Biochemist: What is the starting design, and how does it sit on its target?

The target, an Rrf2 family transcriptional regulator from the Terrabacteria group: MKLSTKMRYGTRAMLDLALRQSSEPISLKEVAERQNVSQRYLAQLMTSLQAAGLVRAVRGAKGGYELASPPEEITLRQIFEVLEGSEGFVDCTTYPGLCDKFDVCATQEIWARMYASCMQILEETSLADLARRVREKQAASAAMYHI

The starting 71-residue minibinder: GPNAEYELDYDAFERFLAEHHPRLARRYRARKRARGRRARTSAALFNILMEVFEEEGEDLNRVILEWEAAQ

Co-folded model of the target and the binder:
């Protein structure tokens, strides 16, 4: 299974904001530069994330973006649903009238279970969890250079 | 007034695609034609680009960066 480029770049942008939470918003340019993303591409993702209430745009000379909620309250499932939509692999578990063949319907049940399992992982994973993992990896890398 | 800082120049980008990524350019043009009047806004055009690139297994962000570097 592949995640879309929207999901990959959007999650990196959200994580960038989570890692750099401060009293000042983060400019689009700063996130784009750190994440190696076109400002034009990132602006489109931020529009969707803002419309969903996951980020806030702050106006003014020190303007930028910030998370709309604490990182521990923002799940990867919320980000996924904004960027990928909420439809499953399957129209799934469906009325028998929508599925003309029960053997096709039976295989679709497997796809629905896979999707549900993926969504559970995303629901259980917050931006704070990812931020902690990044900081752990950074600390491990820095320690290697001092040994 | 405010600048259109983050607007993609869709005509210029399409010409870049036609020169450097002709399959993507053909798919993009076909998708625009299929959408008709729904393909008139910047948001609609960008969504079409995202859909085409995703279906073709290509990275739109990377290609936009490539185009920007060639400017």
């Amino acid at each position: 299974m592949k995640l879309s480029t929207k999901m990959r770049y959007g999650t990196r942008a959200m994580l960038d904001l989570a890692l750099r939470q401060s009293s000042e918003p983060i400019s689009l340019k700063e996130v784009a530069e750190r994440q190696n993303v076109s400002q034009r591409y990132l602006a489109q993702l931020m529009t969707s994330l803002q419309a969903a209430g996951l980020v806030r745009a702050v106006r003014g000379a020190k303007g930028g973006y910030e998370l709309a909620s604490p990182p521990e309250e923002i799940t990867l499932r919320q980000i996924f649903e904004v960027l990928e939509g909420s439809e499953g692999f399957v129209d799934c578990t469906t009325y028998p009238g929508l599925c003309d063949k029960f053997d096709v319907c039976a295989t679709q049940e497997i796809w629905a279970r896979m999707y549900a399992s993926c969504m559970q992982i995303l629901e259980e994973t917050s931006l704070a969890d990812l931020a902690r993992r990044v900081r752990e990896k950074q600390a491990a890398s820095a320690a290697m250079y001092h040994i | 007034g405010p600048n259109a800082e983050y607007e993609l120049d869709y005509d210029a980008f399409e010409r870049f695609l036609a020169e450097h990524h002709p399959r993507l350019a053909r798919r993009y043009r076909a998708r625009k034609r299929a959408r008709g009047r729904r393909a008139r806004t910047s948001a609609a055009l960008f969504n079409i680009l995202m859909e085409v690139f995703e279906e073709e297994g290509e990275d739109l962000n990377r290609v936009i960066l490539e185009w920007e570097a060639a400017q």

Structural biologist: The binder's third and fourth helices and their connecting loop cover the target's Ser4 to Tyr9 and Asn36 to Gln44. A loop near the binder's N-terminus reaches the target's Leu28, Gln39, Arg40 and Ala43. Every structure and change in binding here is computed, not measured.

Biochemist: The binder's Glu54, in helix 3, touches the target's Ser4 and hydrogen-bonds to Thr5, backbone included. How well does it bind after Glu54Ser?

Structural biologist: Probably less well. Serine makes no steady contact and seems too short to reach Thr5. The starting design remains the baseline.

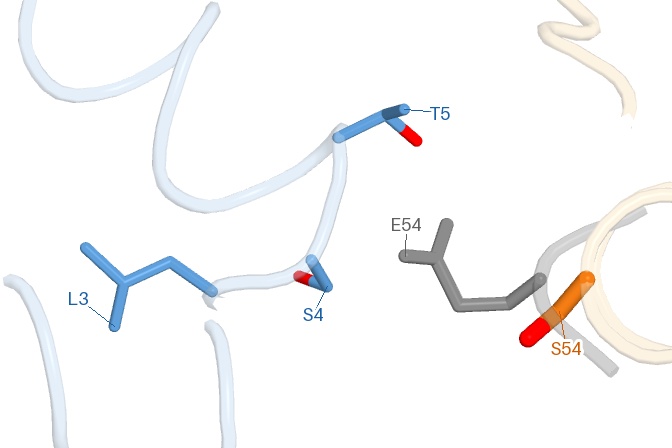
Glu54Ser beside the target's Leu3, Ser4 and Thr5, with the old side chain gray, the new one orange and target residues blue. In every panel, a dashed line is a polar contact in that particular model; a bond that most other predictions lack is treated as absent in the text.

Biochemist: The binder's loop residue Leu8 rests on the target's Arg40. Should Leu8Glu enhance or reduce affinity?

Structural biologist: Neither is expected, so it isn't kept. Glu8 finds no steady partner, and the binder's Tyr6 and Glu7 lose contacts. Its Asp9 and Trp67 engage the target's Arg40 instead, perhaps compensating.

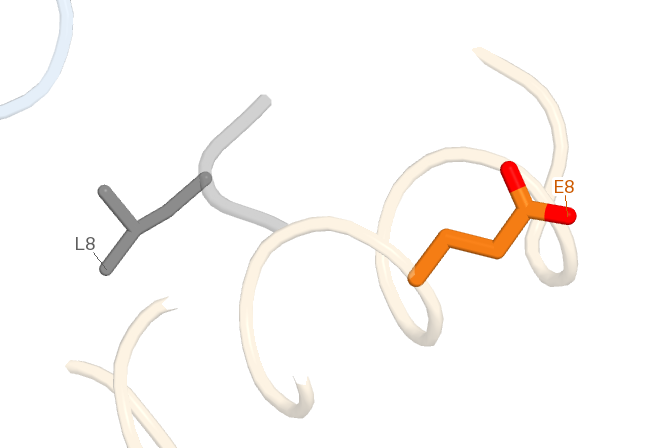
Leu8Glu, with the old binder laid onto the new pose and no target residue close enough to draw.

Biochemist: In helix 4, the binder's Asn61 packs against the target's Tyr9, Val37 and Tyr41, hydrogen-bonding to Tyr9 and the backbone of Asn36 and Ser38. Is Asn61Phe worse than the baseline?

Structural biologist: Yes, it is predicted to be far worse, with no reliable placement on the target. The ring probably crowds the site and cannot replace the amide's hydrogen bonds.

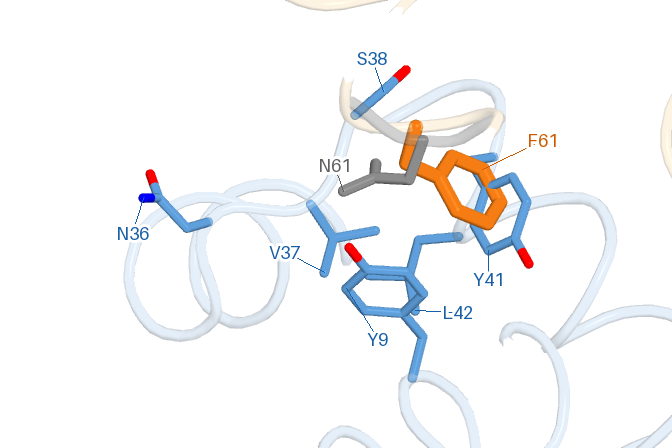
Asn61Phe laid onto the earlier pose, among the target's Tyr9, Asn36, Val37, Ser38 and Tyr41.

Biochemist: Take Leu8Gln, Glu54Lys and Leu65Lys together. The old residues touch the target's Arg40, Ser4 and Thr5, and Asn36 and Ser38, respectively. True or false: variant and baseline bind about equally?

Structural biologist: False; predicted binding is far worse, and the pose is uncertain. Lysines may suit this positively charged surface poorly, but no single substitution can be blamed.

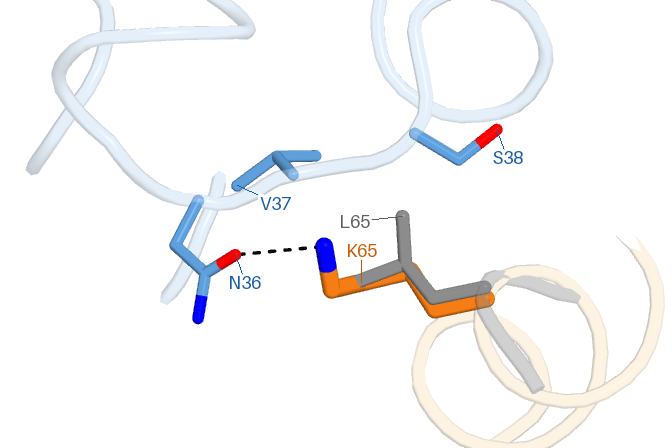
Leu65Lys near the target's Asn36, Val37 and Ser38.

Biochemist: Does Asn61Trp, replacing the amide bonded to the target's Tyr9 and backbone, keep, gain or lose binding?

Structural biologist: It is likely to lose a great deal. No dependable pose emerges, presumably because tryptophan also overfills the site.

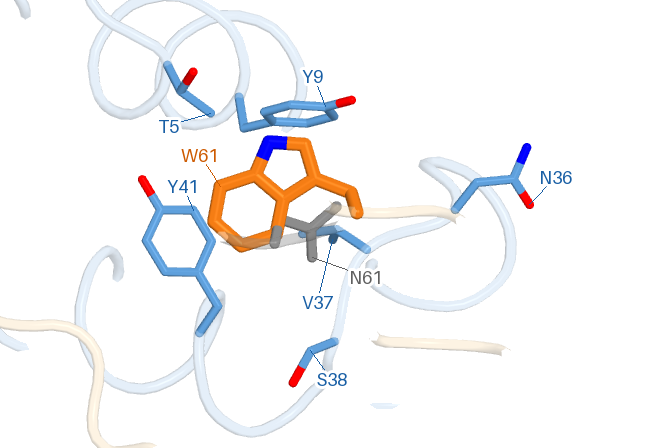
Asn61Trp among the target's Tyr9, Asn36, Ser38 and Tyr41.

Biochemist: The binder's Met50, in helix 3, lies against the target's Lys6 and Tyr41. Would Met50Asp hurt its grip?

Structural biologist: No, the predicted grip improves, making this the baseline. Asp50 forms a salt bridge with the target's Lys6, and that charge match plausibly helps. The binder's Trp67 and Glu68 also settle against the target's Arg40, although its Glu7 and Asp59 each give up a contact.

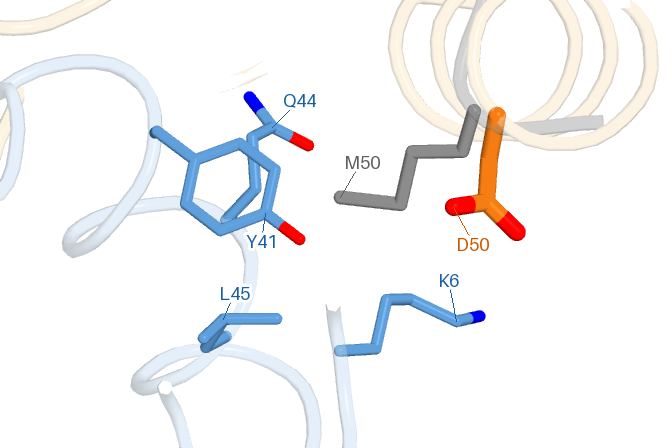
Met50Asp near the target's Lys6, Tyr41 and Gln44.

Biochemist: The binder's Glu68, in helix 4, hydrogen-bonds to the target's Ser38 and forms a salt bridge with Arg40. How does it bind after Glu68Gln?

Structural biologist: Probably far less well, and its position becomes unclear. Glutamine has nearly the same shape, which suggests the negative charge matters.

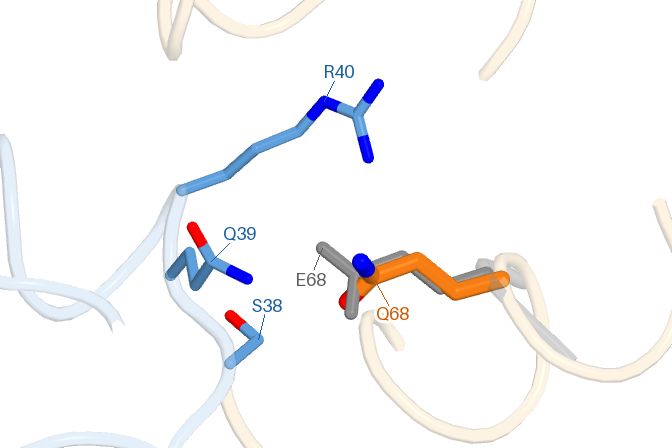
Glu68Gln beside the target's Ser38, Gln39 and Arg40.

Biochemist: The binder's Tyr6 touches the target's Leu28 and hydrogen-bonds to Gln39, while Asp50 pairs with Lys6 and Glu54 holds Thr5. Are Tyr6Phe, Asp50Pro and Glu54His together enhancing or reducing?

Structural biologist: They are expected to reduce affinity sharply. Phe6 and Pro50 still pack, but His54 only grazes the target. All three lose their polar bonds, and the binder's Asn61 loses its bond to the target's Tyr9. New bonds from the binder's Tyr10 and Asn47 apparently cannot compensate. Proline may also distort the helix.

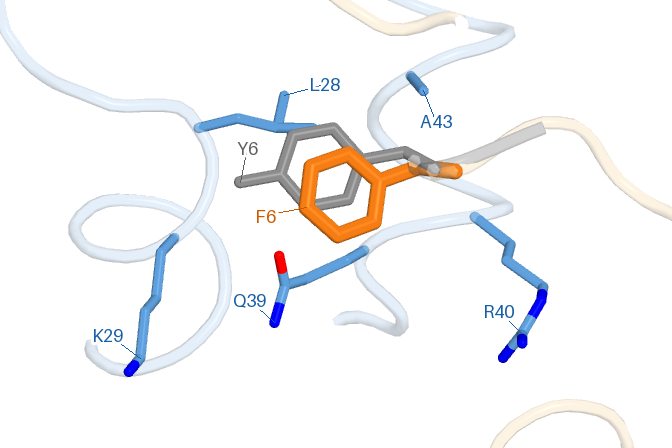
Tyr6Phe near the target's Leu28, Gln39 and Ala43.

Biochemist: Is Leu8Phe, changing the leucine on the target's Arg40, worse than the baseline?

Structural biologist: Yes, it is predicted to be worse. The ring hardly meets Arg40, so it may fit less well than leucine.

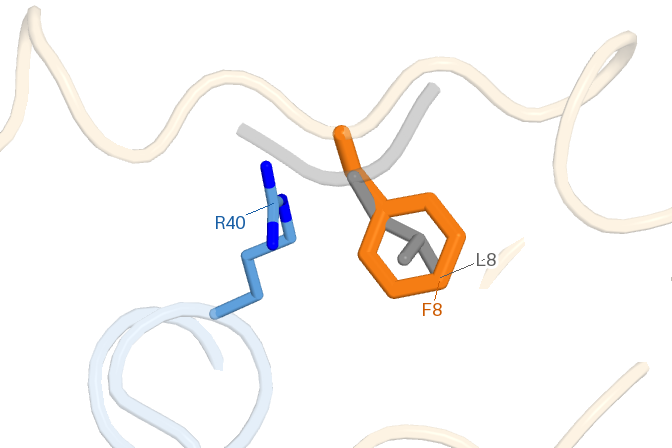
Leu8Phe beside the target's Arg40.

Biochemist: With Asp50 present, the binder's Asn61 still bonds to the target's Tyr9 and Ser38 backbone. True or false: Asn61Phe now binds about as well as the baseline?

Structural biologist: False; it is again predicted to be far worse, without a trustworthy pose. The site still seems to need a small polar group.

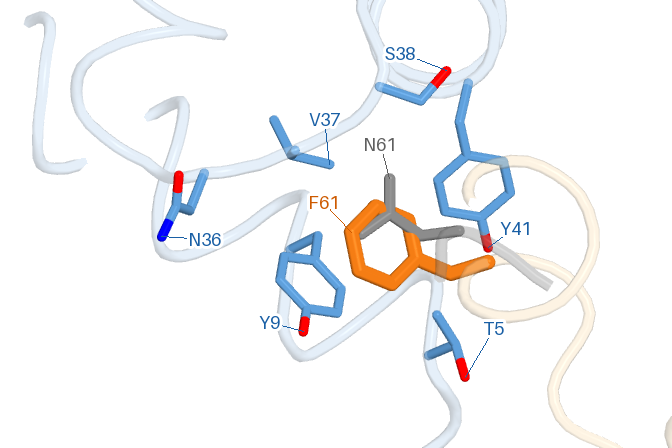
Asn61Phe among the target's Tyr9, Val37, Ser38 and Tyr41.

Biochemist: Consider Asp50Tyr, Glu54Leu and Glu58Gln. The first two acids engage the target's Lys6 and Thr5, and the binder's loop residue Glu58 only brushes Thr5. Is binding kept, gained or lost?

Structural biologist: Much is likely lost, and no clear arrangement is found. Removing three negative charges near a basic surface could explain it, though their shares are unknown.

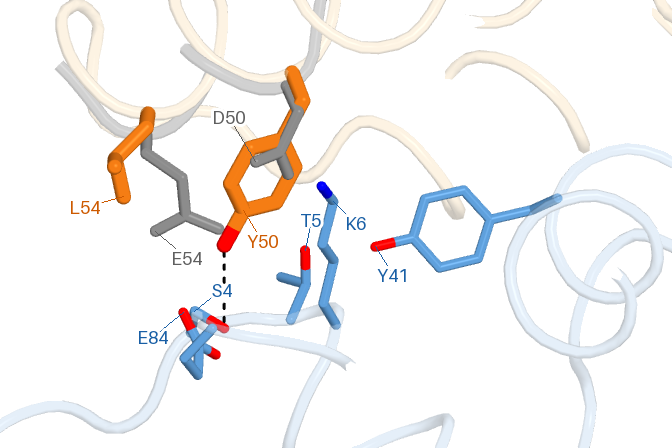
Asp50Tyr and Glu54Leu near the target's Ser4, Thr5, Lys6 and Tyr41.

Biochemist: Would Tyr6Phe alone, changing the ring against the target's Leu28 and Gln39, hurt the grip?

Structural biologist: No, predicted binding holds steady, and the baseline stays. Phe6 loses the hydrogen bond to Gln39 but keeps the packing and reaches Arg40. The hydroxyl looks dispensable, which points to Asp50Pro, Glu54His or both in the earlier trial.

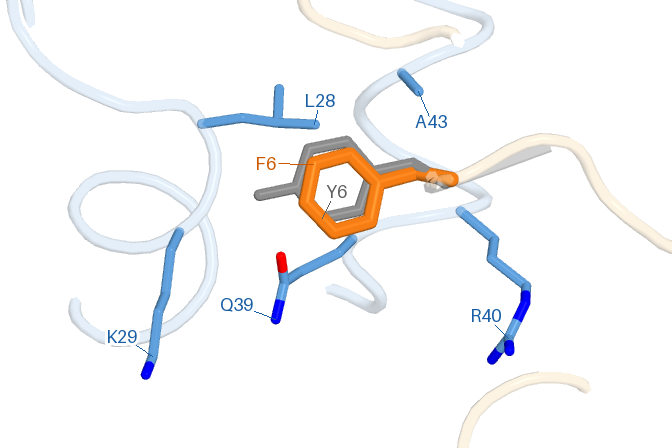
Tyr6Phe near the target's Leu28, Gln39 and Arg40.

Biochemist: The binder's Phe46, in helix 3, contacts the target's Lys6, Tyr41 and Gln44. How does it bind after Phe46Trp?

Structural biologist: Probably better, and this becomes the baseline. Trp46 leaves Lys6 but stays on Tyr41 and Gln44, where its broader ring may fit more fully. The binder's Tyr6 and Leu65 also regain contact with the target's Ala43 and Asn36, respectively.

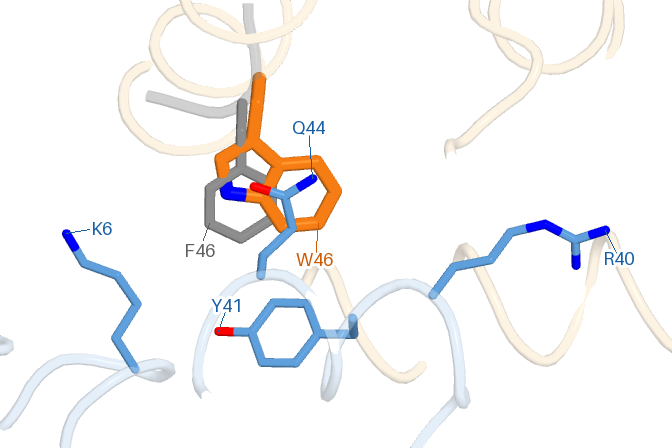
Phe46Trp among the target's Lys6, Arg40, Tyr41 and Gln44.

Biochemist: The binder's Tyr6 now touches the target's Leu28, Gln39 and Ala43, its helix 1 residue Tyr10 skims Gln44, and its Glu54 holds Ser4 and Thr5. Are Tyr6Leu, Tyr10Phe and Glu54Asp together enhancing or reducing?

Structural biologist: They are expected to enhance affinity, and all three enter the baseline. Leu6 keeps Gln39 and Ala43, Phe10 has no steady contact, and Asp54 preserves glutamate's bonds. The binder's Trp46 gains packing on the target's Arg40 and a hydrogen bond to Gln44, while Asp50 trades its salt bridge for a hydrogen bond to the target's Tyr41. Helix 3 may sit more snugly, but no one substitution can take the credit.

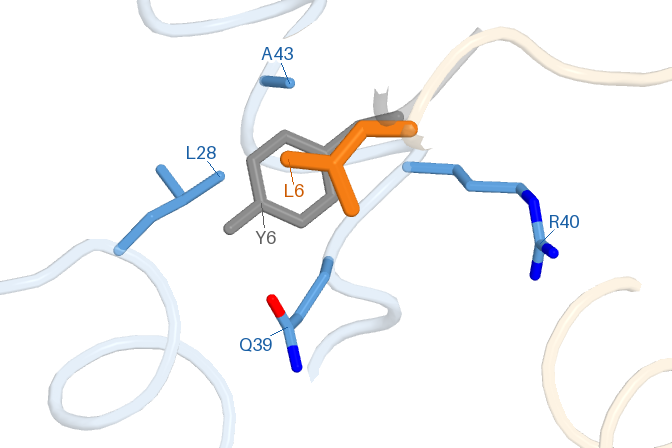
Tyr6Leu near the target's Leu28, Gln39 and Ala43.

Biochemist: The binder's loop residue Asp59 forms a salt bridge with the target's Arg8 and a hydrogen bond to Tyr9. Is Asp59Glu worse than the baseline?

Structural biologist: Yes, far worse in the prediction. Glu59 makes the same contacts, so they don't explain the drop.

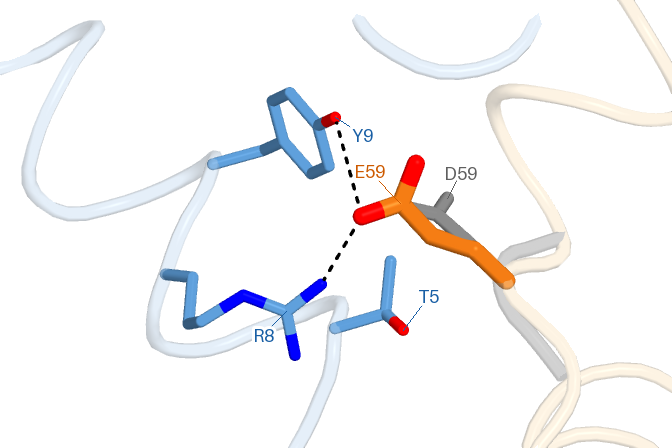
Asp59Glu near the target's Thr5, Arg8 and Tyr9.

Biochemist: The binder's Leu60, in helix 4, leans on the target's Tyr41. True or false: Leu60Ile binds about equally?

Structural biologist: False; it is predicted to bind worse. Ile60 keeps Tyr41 and adds Thr5, but the binder's Leu8 slips off the target's Arg40. Branching nearer the backbone may shift the fit.

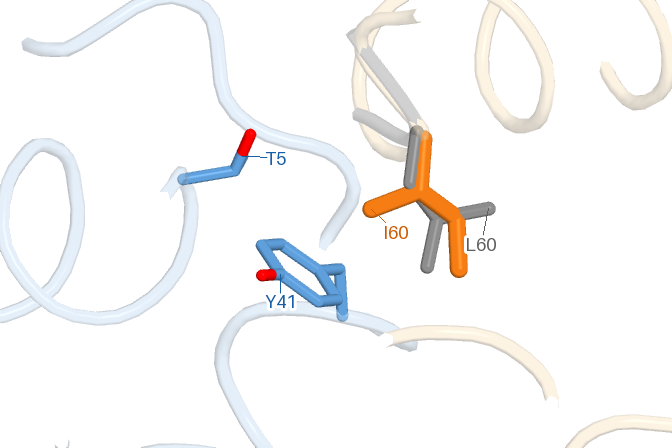
Leu60Ile beside the target's Thr5 and Tyr41.

Biochemist: The binder's Leu65, in helix 4, covers the target's Asn36 and Ser38. Does Leu65Trp keep, gain or lose binding?

Structural biologist: It likely loses heavily, with no convincing pose. Tryptophan may be too bulky against that target loop.

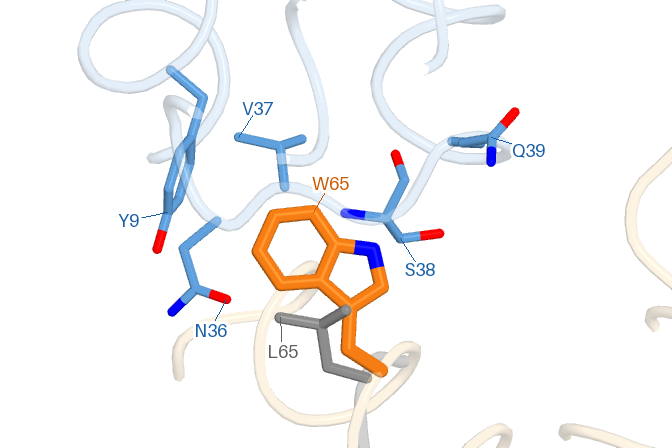
Leu65Trp laid onto the earlier pose, near the target's Asn36, Val37 and Ser38.

Biochemist: Would Leu8Tyr, Asp54Lys and Leu60Arg together hurt the grip? The old residues meet the target's Arg40, Ser4 and Thr5, and Tyr41, respectively.

Structural biologist: Yes, predicted binding weakens greatly, and the placement is unresolved. Added positive charge near the target's Lys6 is one possible cause, but the effects cannot be separated.

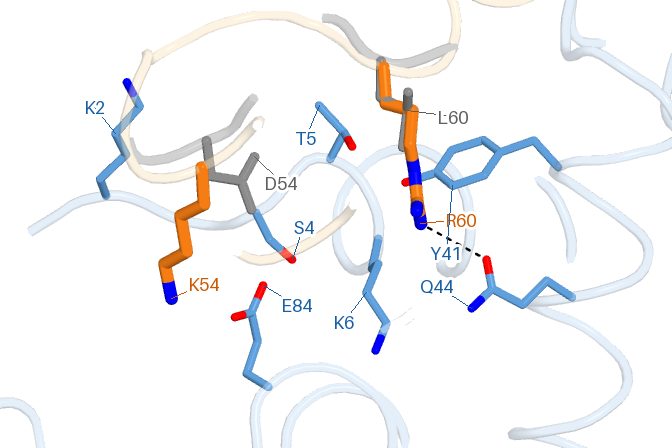
Asp54Lys and Leu60Arg near the target's Ser4, Thr5, Lys6 and Tyr41.

Biochemist: The binder's Glu68 still bridges the target's Ser38 and Arg40. How does it bind after Glu68Val?

Structural biologist: Probably far less well, with no settled pose. Like glutamine, valine lacks the charge to pair with Arg40, and it cannot hydrogen-bond to Ser38 either.

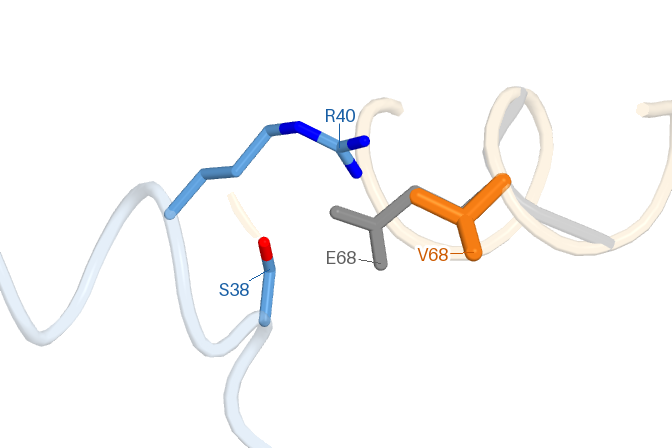
Glu68Val laid onto the earlier pose, beside the target's Ser38 and Arg40.

Biochemist: Which design comes out best overall?

Structural biologist: The one carrying Tyr6Leu, Tyr10Phe, Phe46Trp, Met50Asp and Glu54Asp. It is predicted to bind far better than the start, with a confidently modelled interface.

Its sequence: GPNAELELDFDAFERFLAEHHPRLARRYRARKRARGRRARTSAALWNILDEVFDEEGEDLNRVILEWEAAQ

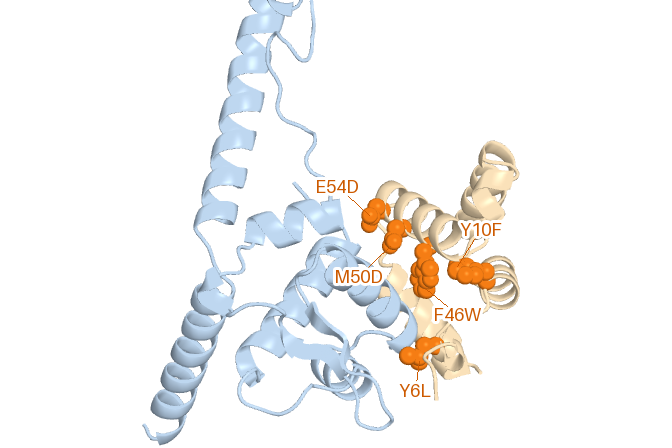
The whole final complex, with the target pale blue, the binder pale orange and side chains that differ from the start as orange spheres.

Biochemist: So what does this target want from a binder?

Structural biologist: The predictions favor well-placed acids: Asp50 near the target's Lys6 and Tyr41, Asp54 or Glu54 at Thr5, Asp59 at Arg8 and Tyr9, and Glu68 at Ser38 and Arg40. The binder's Asn61 supplies a compact amide for the target's Tyr9 and loop backbone. Around these, they favor tryptophan at binder position 46, over the target's Tyr41 and Gln44, and leucines at 60 and 65. Binder position 6 is more forgiving, and 8 tolerates glutamate better than phenylalanine.

They disfavor aromatic rings at binder position 61, tryptophan at 65, isoleucine at 60, serine at 54, a longer acid at 59 and loss of charge at 68. Combinations that strip acids or add positive charges at the interface also look best avoided.